Designing a nanobody against a Sphingomonas RelE/ParE family toxin

The starting design is a nanobody of 121 residues, modelled against the N-terminal strand and neighbouring helices of a type II toxin-antitoxin system RelE/ParE family toxin from Sphingomonas. All structures and shifts in binding here are computed, not measured.

Target: MPRLIWSEASLRDIGGINDFLTKENPQAAARIASGIKSTVLRLLDYPRVGRALGERFRVLGVRTTPYVIIYRLRDGDVEIARIRHGSENWLAEVEGPL

Starting binder: QLQLVETGGGLVKPGGSLRLSCVVSGFTISRRIMAWVRQAPGKELEWVSSIIPAIGLIYYEDSVKGRFTISTDNAKNTLYLQMSSLKPEDTAVYYCARGRTFGGYQEYDHWGQGTQVTVSS

Predicted complex (target, then binder):
């Protein structure tokens, strides 16, 4: 089974999402946390399920939420690069597409 | 300033149970990767289990799966490891650690002092 690696940026992303939602919408916080967990676990089973984003990354949406997981495959492992709101300008931060 | 303090180690017979605690100050564990790592005498550090409390993600090393349970108490900023069905090969110093991003489970930027677990007849 591939290992799951979390970038420093992705940990900051989770922290920020958790801080915001816990204050503003606690019920949504629980749903979104559960959705992120489920999506990350699905990536371990199906690492190529996300759409390709440039040469190095893939993107998979968190179902029923506005969040996306930006990740890459490295030597059989799944590396979570970012977790961003789909409306944010995250493409500029991830070196862009092919 | 950052402190991780492990307690709960001791001597136990094979098949026994122990609960390790790690009290953390200086940062909030619920927003980090937290881990238990152990070192048996004369051996390298071995990752045991990790948790990301913010999303409820938990991972175990294969040899402890089904016997050990990692958890947190956010109100007390404390990490736990419930160990059951202990074996002599679980004998080690157990460390509480904060995880880093590179190399996943093998990279830690802050450590506790460790607590000795000895499983012996």

Numbering runs sequentially along each chain, with no antibody scheme. In the binder's CDR1 loop, R31 and R32 form salt bridges with target D19 and E8 respectively, while I33 rests against target W6 and L11. In CDR2, I52 and I55 also meet target W6, I55 reaches target A33, I36 and K37, and L57 lies against target K37 and L41. In CDR3, Y105 leans on target R3. Each candidate is made from the current lead and compared with it.

What happens to binding if we go with R31→E? Prediction: it is roughly unchanged. The salt bridge to target D19 gives way to neighbouring negative charges, and binder Y105 leaves target R3. That bridge apparently contributes little here.

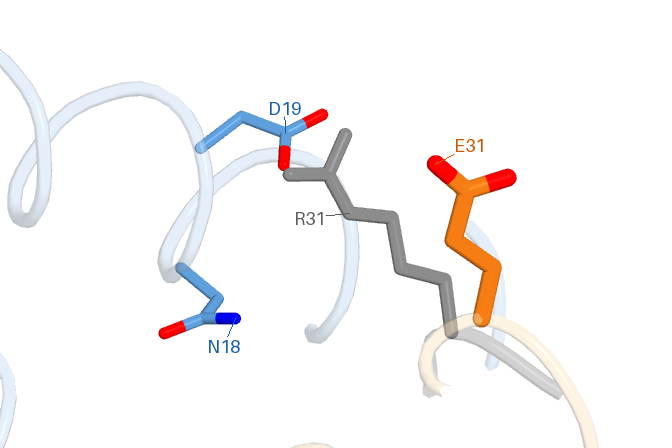
R31→E beside target N18 and D19, with the old side chain gray, the new one orange and target residues blue. In every panel, a dashed line is a polar contact in that particular model; the text goes by what most predictions agree on, which may be fewer bonds.

Should R31→S + I52→N + Y105→R be avoided? Prediction: not necessarily; the set is neutral. The bridge to target D19 goes, binder N52 only grazes target W6, and packing against target R3 becomes a backbone hydrogen bond. Losses and gains may offset each other.

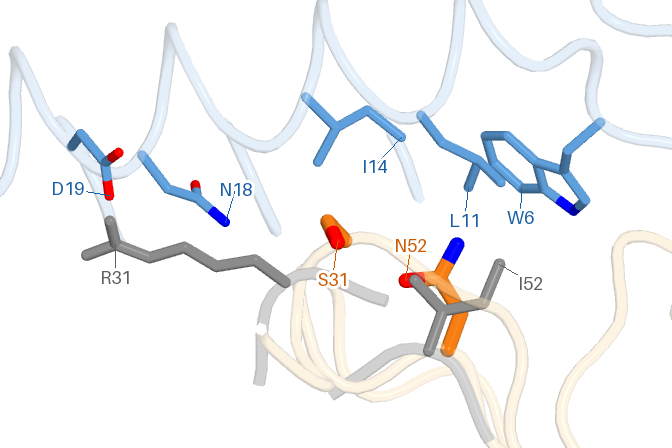
R31→S + I52→N with target W6, L11, I14, N18 and D19.

With G56→Y, is binding tightened or loosened? Prediction: seemingly neither. Both residues make a backbone hydrogen bond to target K37, and the ring finds no new partner. Binder Y105 loses its contact with target R3.

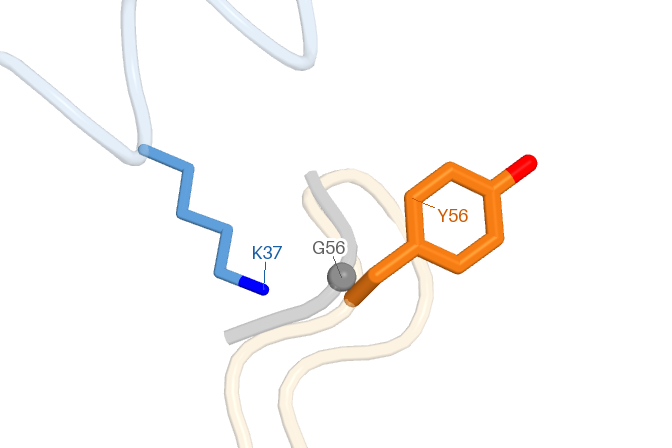
G56→Y beside target K37.

Suppose we introduce Y105→E. What happens to binding? Prediction: it stays put. Tyrosine rests against target R3, whereas glutamate hardly reaches it despite the opposite charge. The ring's contact seems dispensable.

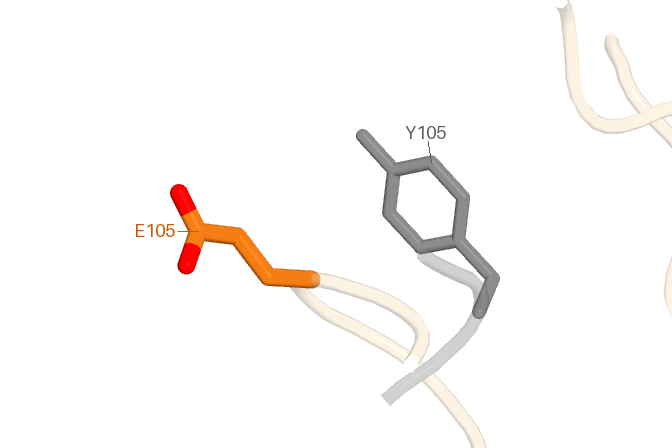
Y105→E, with the old binder laid onto the new pose.

What happens to binding with I55→V + T101→L + G104→Y? Prediction: it gets much weaker. In the current lead, I55 nestles among target W6, A33, I36 and K37, while the other two positions make little or no contact. The candidate cannot be placed reliably. Shortening I55 may leave a gap, but either bulkier CDR3 residue could also be responsible.

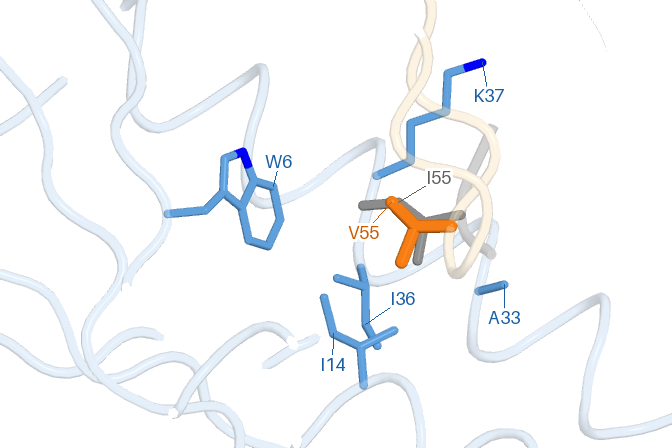
I55→V among target W6, I14, A33, I36 and K37.

Should L57→V be avoided? Prediction: yes, binding drops. Leucine lies against target K37 and L41, and with valine the binding arrangement becomes uncertain. The shorter side chain probably cannot span that patch.

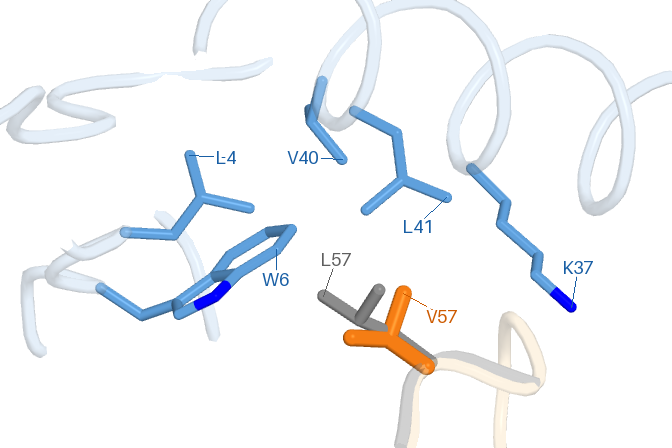
L57→V near target K37, V40 and L41.

With L57→Q, does binding tighten or loosen? Prediction: it loosens greatly, by the look of it. Again no dependable arrangement emerges. Glutamine has length but a polar tip, so the patch at target K37 and L41 seems to need both reach and hydrophobicity.

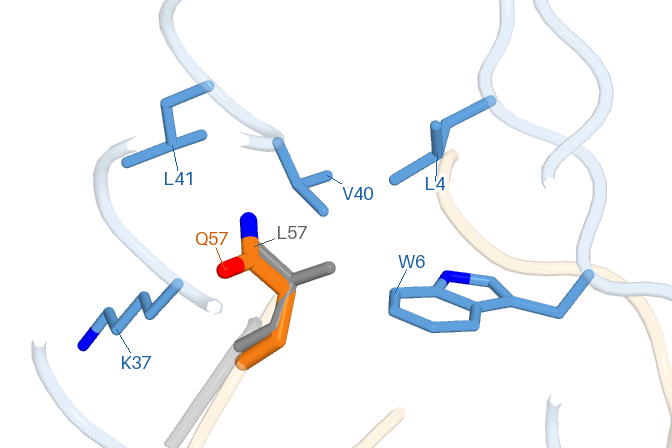
L57→Q near target K37, V40 and L41.

Say we introduce I52→N alone. What follows? Prediction: binding decreases sharply. Isoleucine sits against target W6, and the asparagine version has no trustworthy placement. Lost hydrophobic contact is a plausible cause, yet the same change is tolerated alongside R31→S + Y105→R. The contacts do not explain that difference.

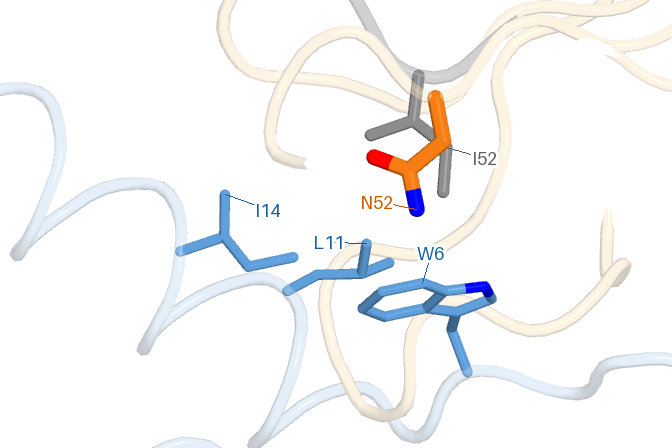
I52→N laid onto the earlier design's pose, with target W6, L11 and I14.

What happens to binding if we go with S30→N? Prediction: it improves. Serine has no consistent partner, whereas the longer asparagine hydrogen-bonds to target N18. Binder R31 also gains a bond to the backbone of target R12. The amide appears to bring a polar partner within reach, and this candidate becomes the current lead.

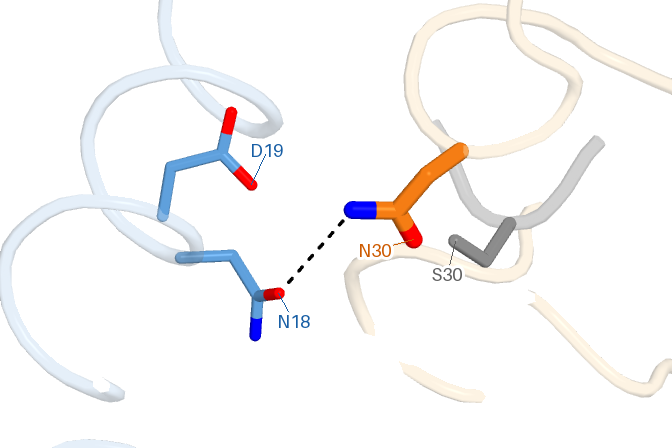
S30→N beside target N18 and D19.

Should R31→L be avoided? Prediction: yes, binding drops. Leucine still touches target G15 but cannot bond to target D19 or R12. Binder N30, A54 and I55 also lose contacts with target N18, I14 and K37 respectively. Since the salt bridge is dispensable in the starting design, this wider disturbance may matter more than charge.

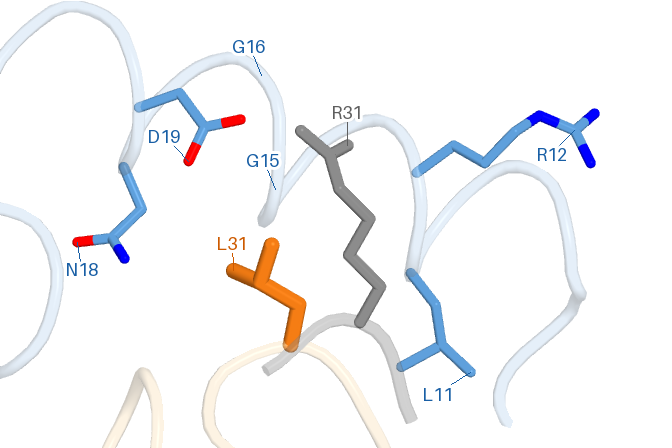
R31→L with target R12, G15, N18 and D19.

With G103→N, is binding tightened or loosened? Prediction: tightened, by the look of it. Glycine makes no lasting contact, but asparagine hydrogen-bonds to the backbone of target P2 and L4 and rests against target R3. Binder R100 gains backbone bonds with target W6 and contact with target I5, although binder R31 loses its bond to target R12. CDR3 seems better fastened along the target's strand, and the change is carried forward.

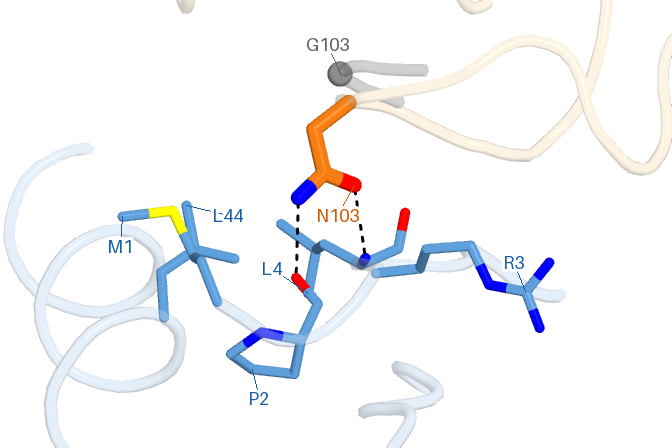
G103→N beside target P2, R3 and L4.

Suppose we introduce R32→Y. What happens to binding? Prediction: it stays put. The salt bridge with target E8 is exchanged for a glancing touch on target L11, suggesting that this bridge is also optional. The current lead keeps R32.

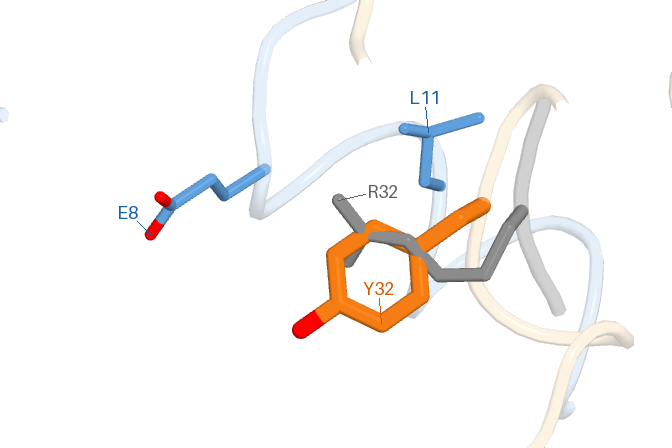
R32→Y with target E8 and L11.

What happens to binding with R100→L? Prediction: it gets weaker. Arginine lies along target I5, W6 and E8, bonds to the backbone of W6 and pairs with target E79. Leucine holds none of these, and binder F102 and N103 lose contacts with target L4 and P2 respectively. Arginine may help seat the whole loop in this design.

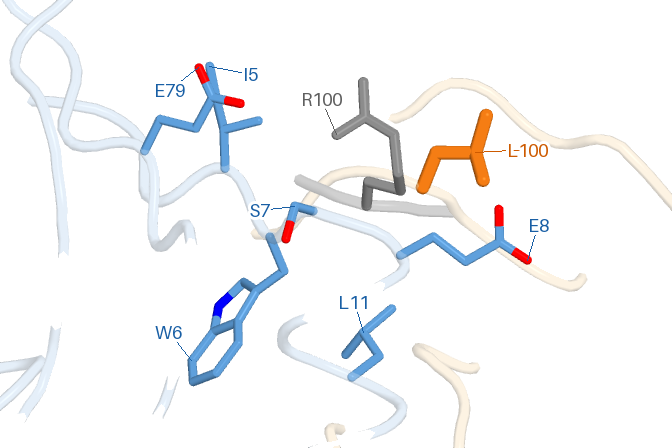
R100→L with target I5, W6, E8 and E79.

Should R31→F + R32→Y + R100→L be avoided? Prediction: not necessarily; together they are neutral. All three arginines' salt bridges go, and binder Y32 and L100 merely brush target L11. However, binder F31 spreads across target R12, G15, G16 and D19, and binder I55 gains target I14. This packing may repay the loss of R100. The current lead stands.

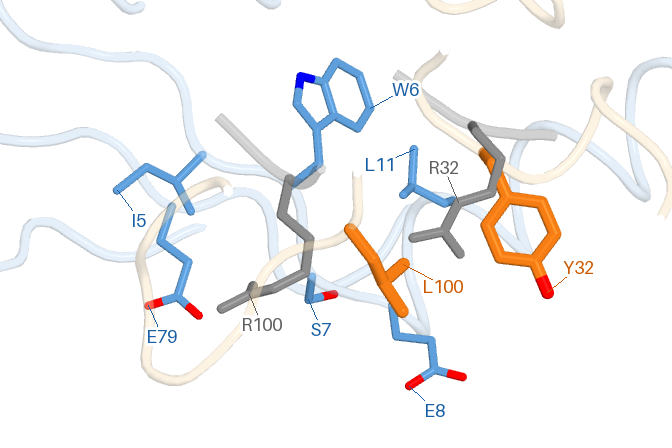
R100→L + R32→Y with target W6, E8, L11 and E79.

With R31→F + R32→Y + G99→T, does binding tighten or loosen? Prediction: it appears to tighten. Binder F31 again trades a salt bridge for broad contact around target G15 and G16, where the absence of side chains leaves room for a ring. Binder Y32 and T99 make little or no contact, N30 gains a hydrogen bond to target D19, and I55 reaches target I14. Binder R100 loses some packing but keeps its bonds to target W6. No single change can take the credit, and all three enter the current lead.

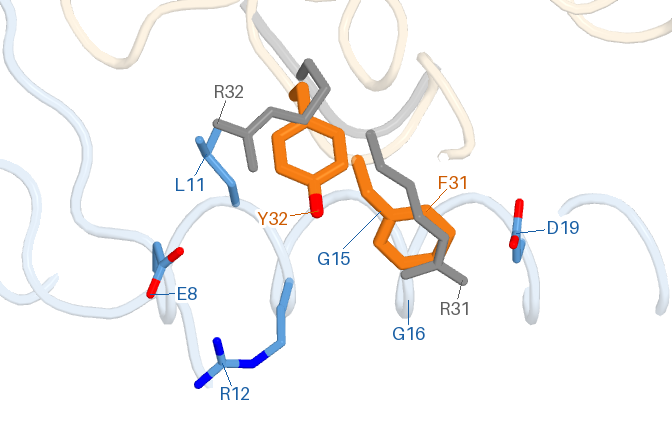
R31→F + R32→Y with target E8, L11, R12, G15, G16 and D19.

Say we introduce A54→L. What follows? Prediction: binding decreases steeply. Alanine touches target I14 and makes a backbone hydrogen bond to target N18. Leucine touches both but loses the bond, while binder N30 loses its bonds to target N18 and D19 and binder F31 leaves target G16. The extra bulk probably nudges CDR1 off the helix.

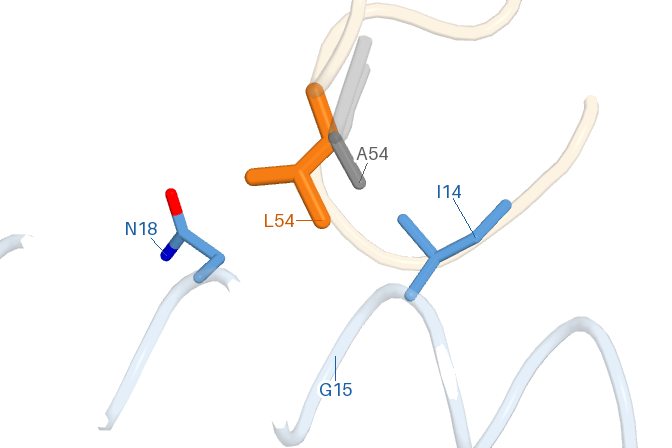
A54→L beside target I14, G15 and N18.

What happens to binding if we go with F31→S? Prediction: it gets much weaker. Serine only skims target L11, R12 and G15, where the ring covers a broad stretch of helix. Serine is tolerated here in an earlier combination, so reliance on the ring seems to depend on the surrounding design.

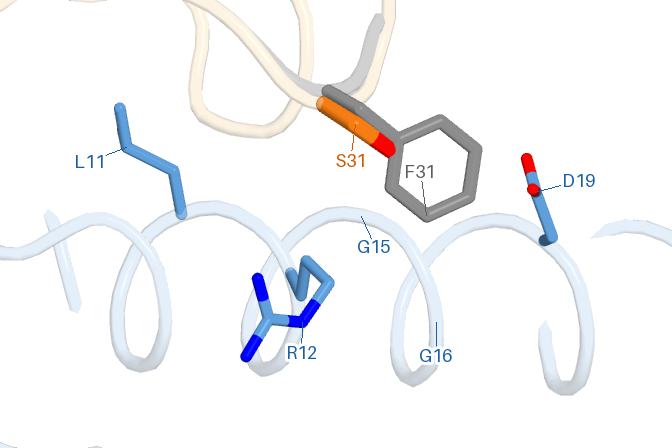
F31→S with target L11, R12, G15, G16 and D19.

Should N103→W be avoided? Prediction: not necessarily; it is neutral. Tryptophan keeps the bond to the backbone of target P2 and exchanges contacts with target R3 and L4 for packing against target M1 and L44. The trade looks even, and the current lead retains asparagine.

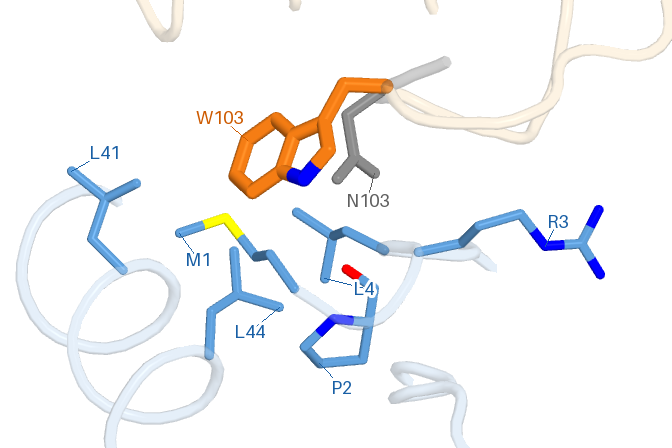
N103→W among target M1, P2, R3, L4 and L44.

With F31→H + I33→V + N103→I, is binding tightened or loosened? Prediction: loosened, by the look of it. Binder H31 hydrogen-bonds to target D19 but covers less helix, and binder V33 keeps target L11 but loses W6. Binder I103 packs and pairs backbones with target L4 while giving up P2 and R3. Any of these losses could contribute.

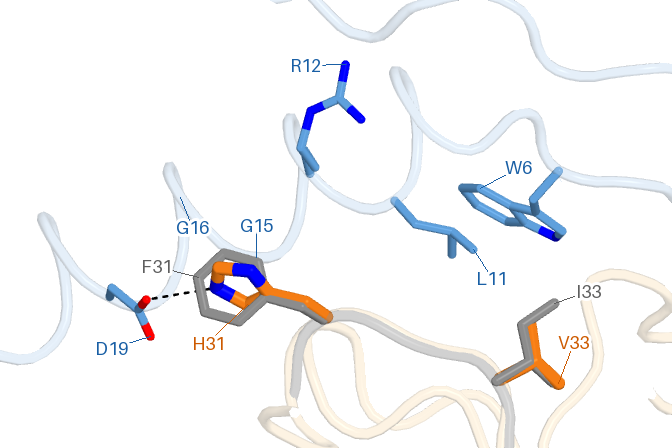
F31→H + I33→V with target W6, L11, G15 and D19.

The best design overall carries S30→N + R31→F + R32→Y + G99→T + G103→N. It is predicted to bind far better than the start, and its interface is modelled with confidence.

Final binder: QLQLVETGGGLVKPGGSLRLSCVVSGFTINFYIMAWVRQAPGKELEWVSSIIPAIGLIYYEDSVKGRFTISTDNAKNTLYLQMSSLKPEDTAVYYCARTRTFNGYQEYDHWGQGTQVTVSS

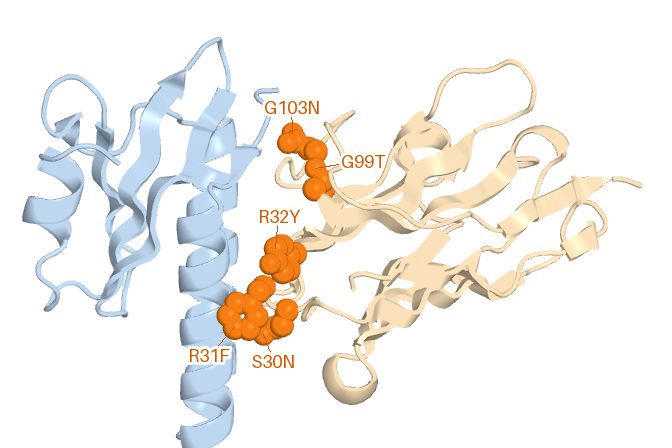
The final complex, with the target pale blue, the binder pale orange and side chains that differ from the start as orange spheres.

What, then, does this target want from a binder? The predictions favor a hydrophobic centre, with binder I33, I52 and I55 around target W6 and a leucine at binder position 57 reaching target K37 and L41. Along the helix, they favor a broad aromatic ring at binder 31 over target G15 and G16, an amide at binder 30 for target N18 and D19, and a small residue at binder 54. Along the strand, they favor hydrogen bonds to the target's backbone from binder R100, F102 and N103, with tryptophan a comparable option at 103.

The predictions disfavor bulk at binder 54, a shorter or polar residue at 57, and serine in place of the ring at 31. Asparagine at 52 and leucine at 100 are costly alone, though tolerated in certain combinations. Binder positions 32, 56 and 105 accept the changes tried, and the starting salt bridges appear to matter less to computed binding than close packing and well-placed hydrogen bonds.